Scientist: The target is a YhbY family RNA-binding protein from a Spirochaetota bacterium: MNSIPRKKIKYLKACAHGMKPVVLIGKNGLSQAVLNAIDEVLLSHELIKIKFIDCKEERRELAQQIVEKTGSSLVTMIGNVLIIYRQHPEAEKRQYELAAM

The starting nanobody, numbered sequentially along its chain, is: QVKLQQSGGGLVQPGGSLRLSCAASESISGLDIMGWYRQAPGNQRELVATIRGEDRTKYADSVKGRFTISRDNAKNTVYLQMNNLEPGDTAVYYCNLLRFKENIIFGDYWGQGTQVTVSS

The two are predicted to dock like this:
């Protein structure tokens, strides 16, 4: 489980404000295809929202699986919305200024 | 509810070719992603190839140059042409459809699976 320092979490929460979810996840959970799609969106956008639908009891476990299997970091989970971050491996493609924080 | 009907597959000698087909029961938009995954015994299901729209393709490194994914939107069908097959390609192949609306994944559908066996 990758953790982000509290200052950087506050910054990323602010950046995520107003973003639309990129994935809606229901009771059928995560397939390898959904995980691959999340991976590609993380590579393109680094910071994304995922919304859980009709899976209140499963959403915490699903959130853990997403973070673990995509190698991303948890920013926050508020109600049925998960926000995750994964820095692009190539520095010139990074969109968020975390190093100066 | 979209149904994916797979066809093709079977037993082939190393170096041979097979073509897999997967027909969807509903129209497929240019935003949707169709793909092929495979699972050998004891392994996790792994990506083989995906296609979005007419020609946005992605391939696993292990199949590049040998496999070709294509789609026929008039028939709501995706194909996997598999050339120069190797014993390591032996697996159950699954068709997948990720449906999108407004750039959000709303559906995740799988075909029934088709056995491909490559042996001498």
């Amino acid at each position: 489980m990758n953790s982000i320092p509290r200052k950087k979490i506050k910054y990323l929460k602010a950046c995520a404000h107003g973003m639309k979810p990129v994935v809606l996840i229901g009771k059928n959970g995560l397939s390898q295809a959904v995980l691959n799609a999340i991976d590609e969106v993380l590579l393109s956008h680094e910071l994304i929202k995922i919304k859980f639908i009709d899976c209140k009891e499963e959403r915490r476990e699903l959130a853990q699986q997403i973070v673990e299997k995509t190698g991303s970091s948890l920013v926050t989970m508020i109600g049925n919305v998960l926000i995750i971050y994964r820095q692009h491996p190539e520095a010139e493609k990074r969109q968020y200024e975390l190093a100066a924080m | 509810q979209v149904k994916l009907q797979q066809s093709g597959g079977g037993l082939v000698q190393p170096g041979g070719s097979l073509r897999l087909s997967c027909a969807a029961s509903e129209s497929i938009s240019g935003l949707d992603i169709m793909g092929w995954y495979r699972q050998a015994p004891g392994n996790q299901r792994e990506l083989v190839a995906t296609i979005r729209g007419e020609d946005r393709t992605k391939y696993a490194d292990s199949v590049k140059g040998r496999f070709t994914i294509s789609r026929d939107n008039a028939k709501n069908t995706v194909y996997l042409q598999m050339n120069n097959l190797e014993p390591g390609d032996t697996a159950v192949y699954y068709c997948n459809l990720l449906r999108f609306k407004e750039n959000i994944i709303f559906g995740d559908y799988w075909g029934q699976g088709t056995q491909v066996t490559v042996s001498s």

Colleague: All the structures and binding outcomes here are computational estimates, and none has been measured.

Scientist: The first candidate is K58F+L98F+I105L. The nanobody's K58, in CDR2, forms a salt bridge with target E40, while L98 and I105, in CDR3, rest against target A33 and V23 respectively. What happens?

Colleague: Computed binding goes down sharply, and no reliable bound arrangement emerges. Phenylalanine at 58 cannot make a salt bridge, and a ring at 98 may crowd the target's helix, but the three changes can't be judged separately here.

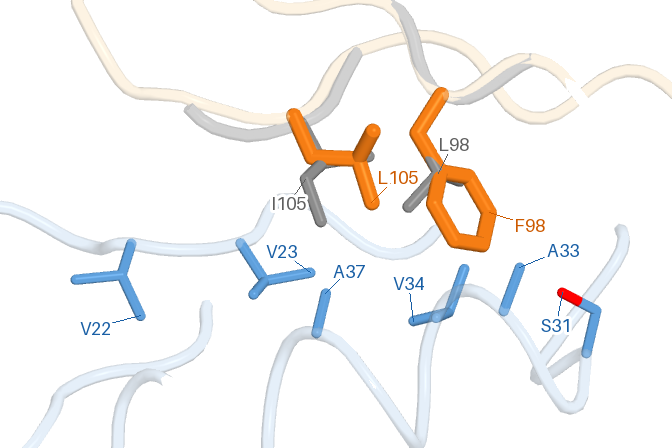
I105L and L98F are overlaid on the earlier pose near target V23 and A33, with old side chains gray, new ones orange and target residues blue. Throughout, dashed lines are the polar contacts of just the one model drawn; some don't hold up in repeat predictions, and the text doesn't count them.

Scientist: What about F106L? This CDR3 phenylalanine only grazes target L24.

Colleague: The predicted effect is negative. Leucine makes no lasting contact with the target, and the binder's I104 loses its contact with target V23. That suggests position 106 influences how the neighboring stretch of loop sits.

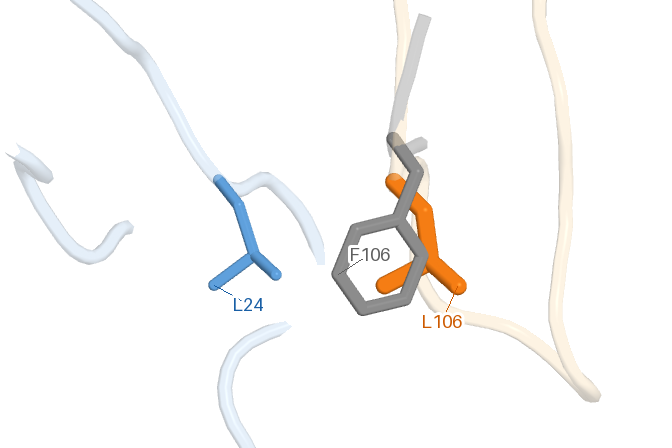
F106L is shown with target L24.

Scientist: And K58Y on its own, replacing the lysine that pairs with target E40?

Colleague: It is predicted to weaken binding greatly, leaving no dependable placement for the nanobody. Tyrosine can donate a hydrogen bond but has no positive charge, so the pairing with E40 probably matters a good deal.

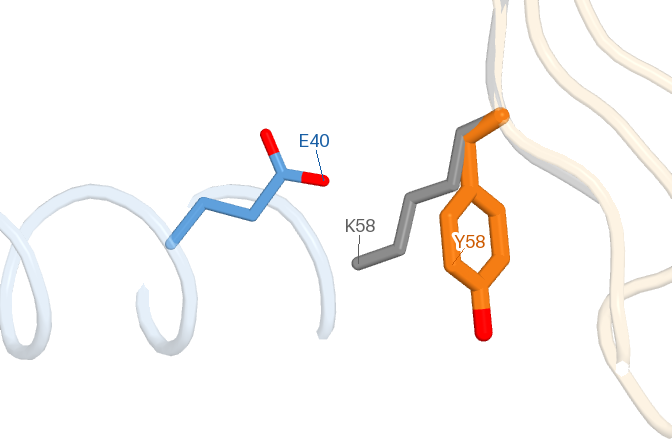
K58Y is superimposed on the earlier pose beside target E40.

Scientist: L98R puts arginine where leucine lies against target A33. How does that fare?

Colleague: It is computed to be highly unfavorable, and the complex becomes too uncertain to read contacts from. The helix around A33 offers small nonpolar side chains, where a long, charged arginine would likely be cramped and poorly solvated.

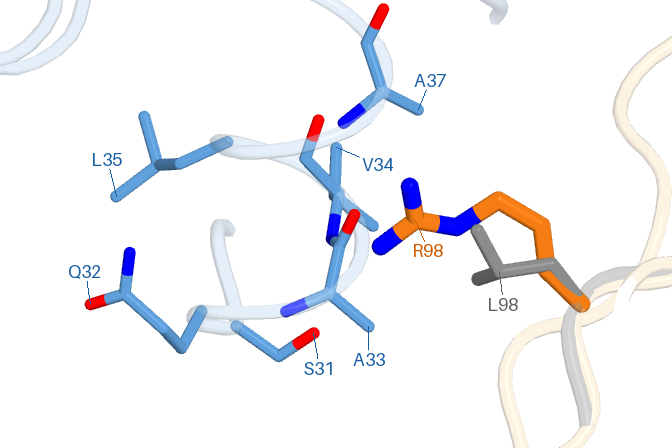
L98R is placed on the earlier pose near target A33, V34 and A37.

Scientist: In CDR3, D108 hydrogen-bonds to target S31 and sits against V34. What does D108S do?

Colleague: Computed binding drops steeply, with no trustworthy docking. Serine is polar too, but it is shorter and uncharged. It may be unable to replace the carboxylate's bond to S31, just ahead of the target's helix.

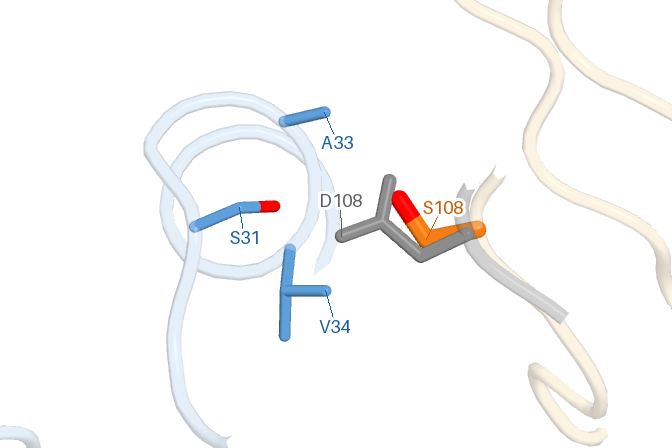
D108S appears with target S31, A33 and V34.

Scientist: Take K58Y+N96G+F106L. Besides the lysine's salt bridge to target E40, it involves the light contacts of CDR3's N96 with target A33 and F106 with target L24.

Colleague: The predicted effect is strongly negative, and the nanobody finds no convincing position. K58Y and F106L are each unfavorable alone, so this tells us little about glycine at 96.

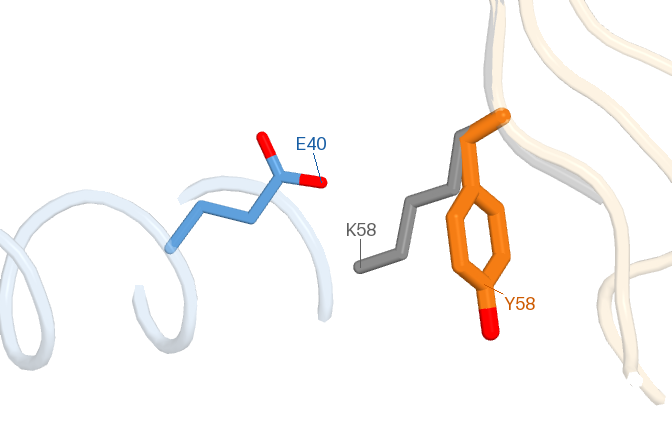
The K58Y change is overlaid on the earlier pose next to target E40.

Scientist: How about N96F+L98F+F106S? N96 brushes target A33, L98 presses against it, and F106 skims target L24.

Colleague: This combination is predicted to weaken binding severely, with no reliable complex. Two new rings directed toward a small alanine could be too bulky, though the serine may also contribute.

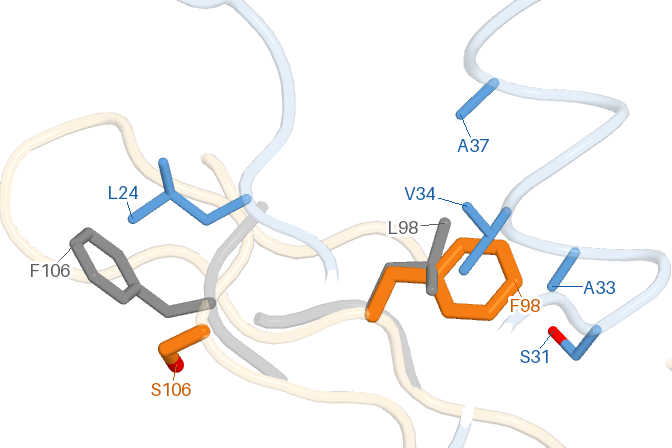
L98F and F106S are set on the earlier pose with target L24, A33, V34 and A37.

Scientist: D108G removes the side chain that meets target S31 and V34. What is the result?

Colleague: A large fall in computed binding, again without a well-defined complex. Glycine has no side chain for either contact, and it may also loosen the loop.

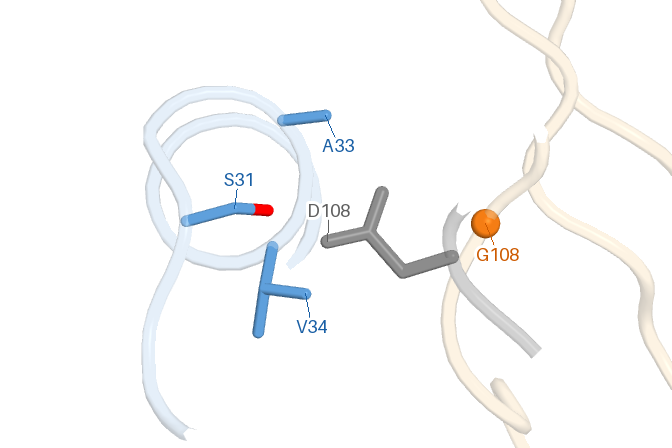
D108G is shown near target S31, A33 and V34.

Scientist: And D108L, with a nonpolar side chain facing the same target S31 and V34?

Colleague: That is computed to be very unfavorable, and the binding position is again uncertain. Leucine resembles aspartate in shape and could plausibly lie against valine, but its side chain can't hydrogen-bond. Together, the three replacements suggest this position needs the carboxylate.

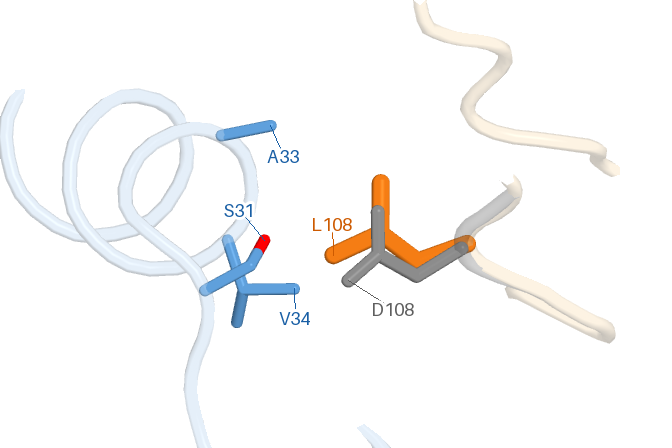
D108L is superimposed on the earlier pose by target S31, A33 and V34.

Scientist: The binder's I104, in CDR3, lies along target P21, V22, V23 and L24. What comes of I104L?

Colleague: Computed binding is essentially unchanged, so the starting nanobody remains the best design so far. Leucine keeps only the contact with L24. The contacts don't explain why losing the others costs so little.

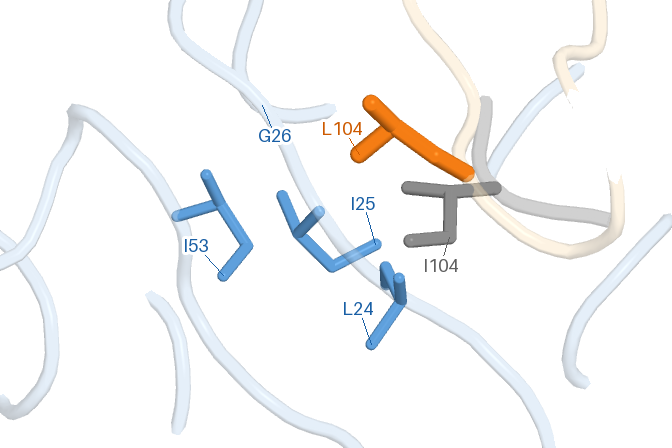
I104L is shown with the old binder laid onto the new pose, near target L24, I25, G26 and I53.

Scientist: What about I104M, at that same contact with target P21 through L24?

Colleague: The predicted effect is positive, and this becomes the best design so far. Methionine touches the same residues as isoleucine. Its flexible, unbranched chain may follow this nonpolar stretch of loop and strand more closely, though the contacts alone don't show that.

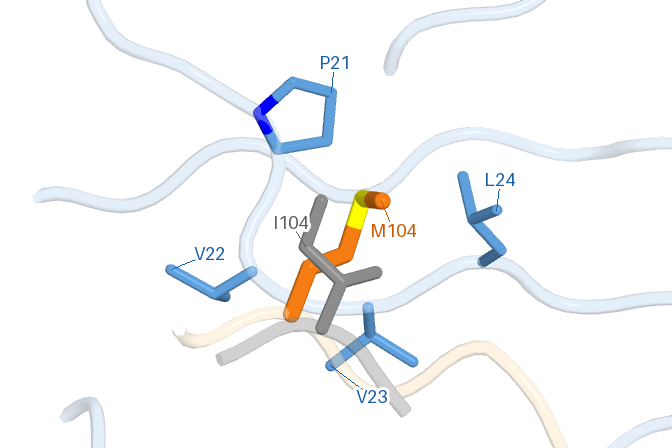
I104M is drawn with target P21, V22, V23 and L24.

Scientist: On top of I104M comes E54G+L98I+I105L. E54, in CDR2, has no persistent target contact, and L98 rests on target A33. I105 lies against target V23, and its backbone now hydrogen-bonds to the backbone of V22 and L24.

Colleague: Computed binding goes up, and all three changes carry forward. I98 reaches V34 as well as A33, L105 preserves the backbone bonds and the V23 contact, and the binder's R56 gains a salt bridge with target E40. Removing the nearby negative charge at 54 might free R56, and isoleucine may fit the helix better, but no single change can take the credit.

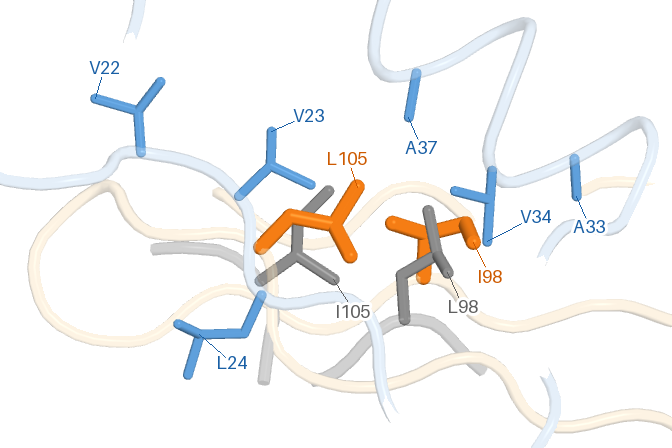
I105L and L98I appear with target V22, V23, L24, A33, V34 and A37.

Scientist: In that design, CDR3's F100 just grazes target V41. What does F100W do?

Colleague: It is predicted to weaken binding substantially, even though tryptophan makes fuller contact with V41. The contacts don't account for the loss. Perhaps the larger ring strains the loop or the surrounding fit.

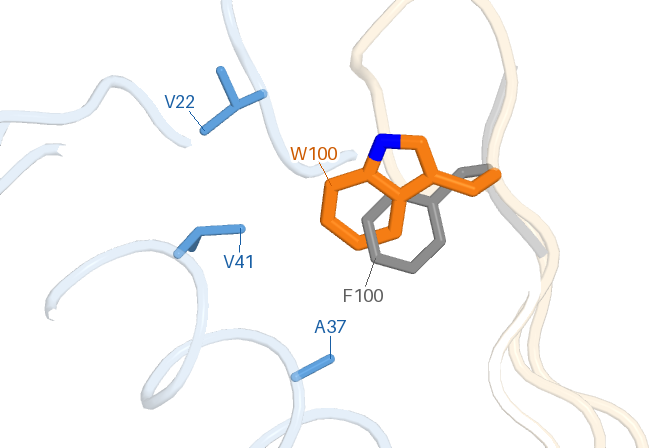
F100W is shown with target V22, A37 and V41.

Scientist: Consider N96K+L105Y+F106V. N96 and F106 lightly touch target A33 and L24, while L105 meets target V23 and makes the backbone bonds to V22 and L24.

Colleague: The predicted effect is heavily negative, with no credible bound arrangement. Lysine may bury a charge near A33, or tyrosine may disrupt the backbone pairing, but none of these changes is isolated.

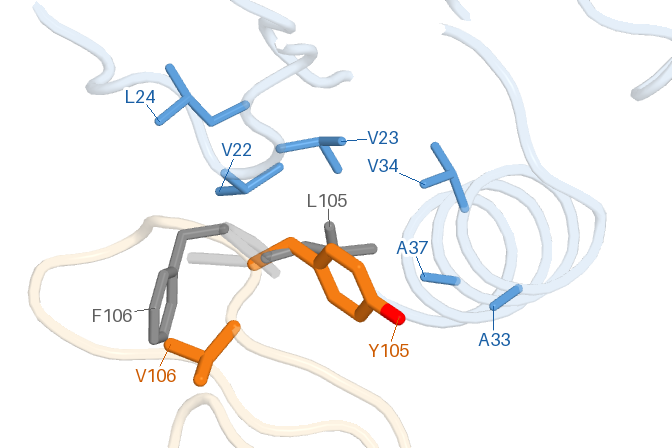
L105Y and F106V are drawn with target residues including V22, V23 and L24.

Scientist: What about F106T, replacing the ring that skims target L24 with a small polar side chain?

Colleague: It is computed to be favorable and joins the best design so far. Threonine still only brushes L24, but the binder's F100 now sits properly against target V41. The gain is probably indirect, perhaps because threonine's preference for an extended backbone helps seat the loop. Smaller size alone is an unlikely explanation, since leucine was unfavorable here, although in the starting design.

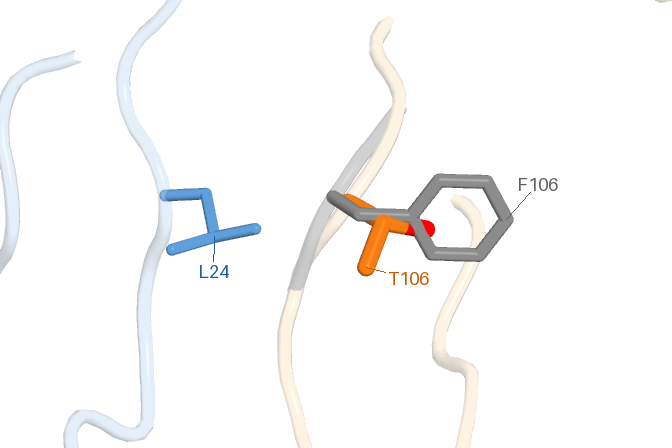
F106T appears beside target L24.

Scientist: E102R reverses a charge in CDR3, at a residue with no sustained target contact. What follows?

Colleague: The predicted effect is neutral, and the change isn't kept. Arginine makes no lasting contact either, so this position probably faces solvent.

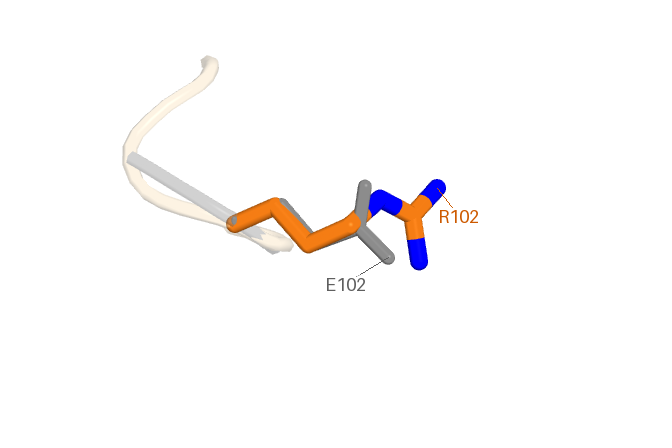
E102R is shown with no target residue close enough to draw.

Scientist: Which design comes out best overall?

Colleague: The one carrying E54G+L98I+I104M+I105L+F106T. Its predicted binding is far stronger than the starting nanobody's, and its interface is modelled with confidence: QVKLQQSGGGLVQPGGSLRLSCAASESISGLDIMGWYRQAPGNQRELVATIRGGDRTKYADSVKGRFTISRDNAKNTVYLQMNNLEPGDTAVYYCNLIRFKENMLTGDYWGQGTQVTVSS

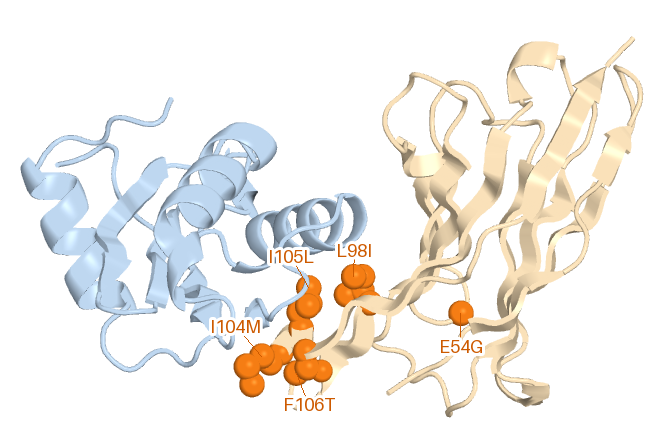
The whole final complex has the target in pale blue, the binder in pale orange and the side chains that differ from the start as orange spheres.

Scientist: So what does this target want from a binder?

Colleague: The predictions favor a close nonpolar fit with specific polar contacts around it. Along target P21 to L24, they favor a flexible methionine at binder position 104, an aliphatic residue at 105 whose backbone pairs with V22 and L24, and threonine at 106.

On the target's helix, they favor a medium-sized aliphatic residue at 98, with isoleucine covering A33, V34 and A37, and phenylalanine at 100 against V41. The binder's I33 also meets target A37, and N96 meets A33. From the framework, Y37 rests on target Q32 and A33 and hydrogen-bonds to N36, while W110 lies against S31 and A33.

For the polar contacts, they favor aspartate at 108 for target S31, and positive charge from K58 and R56 for target E40. They argue against giving up D108 or K58, putting arginine at 98, or enlarging F100 to tryptophan. Aromatic rings at 96, 98 and 105 are also suspect, though they appear only in combinations.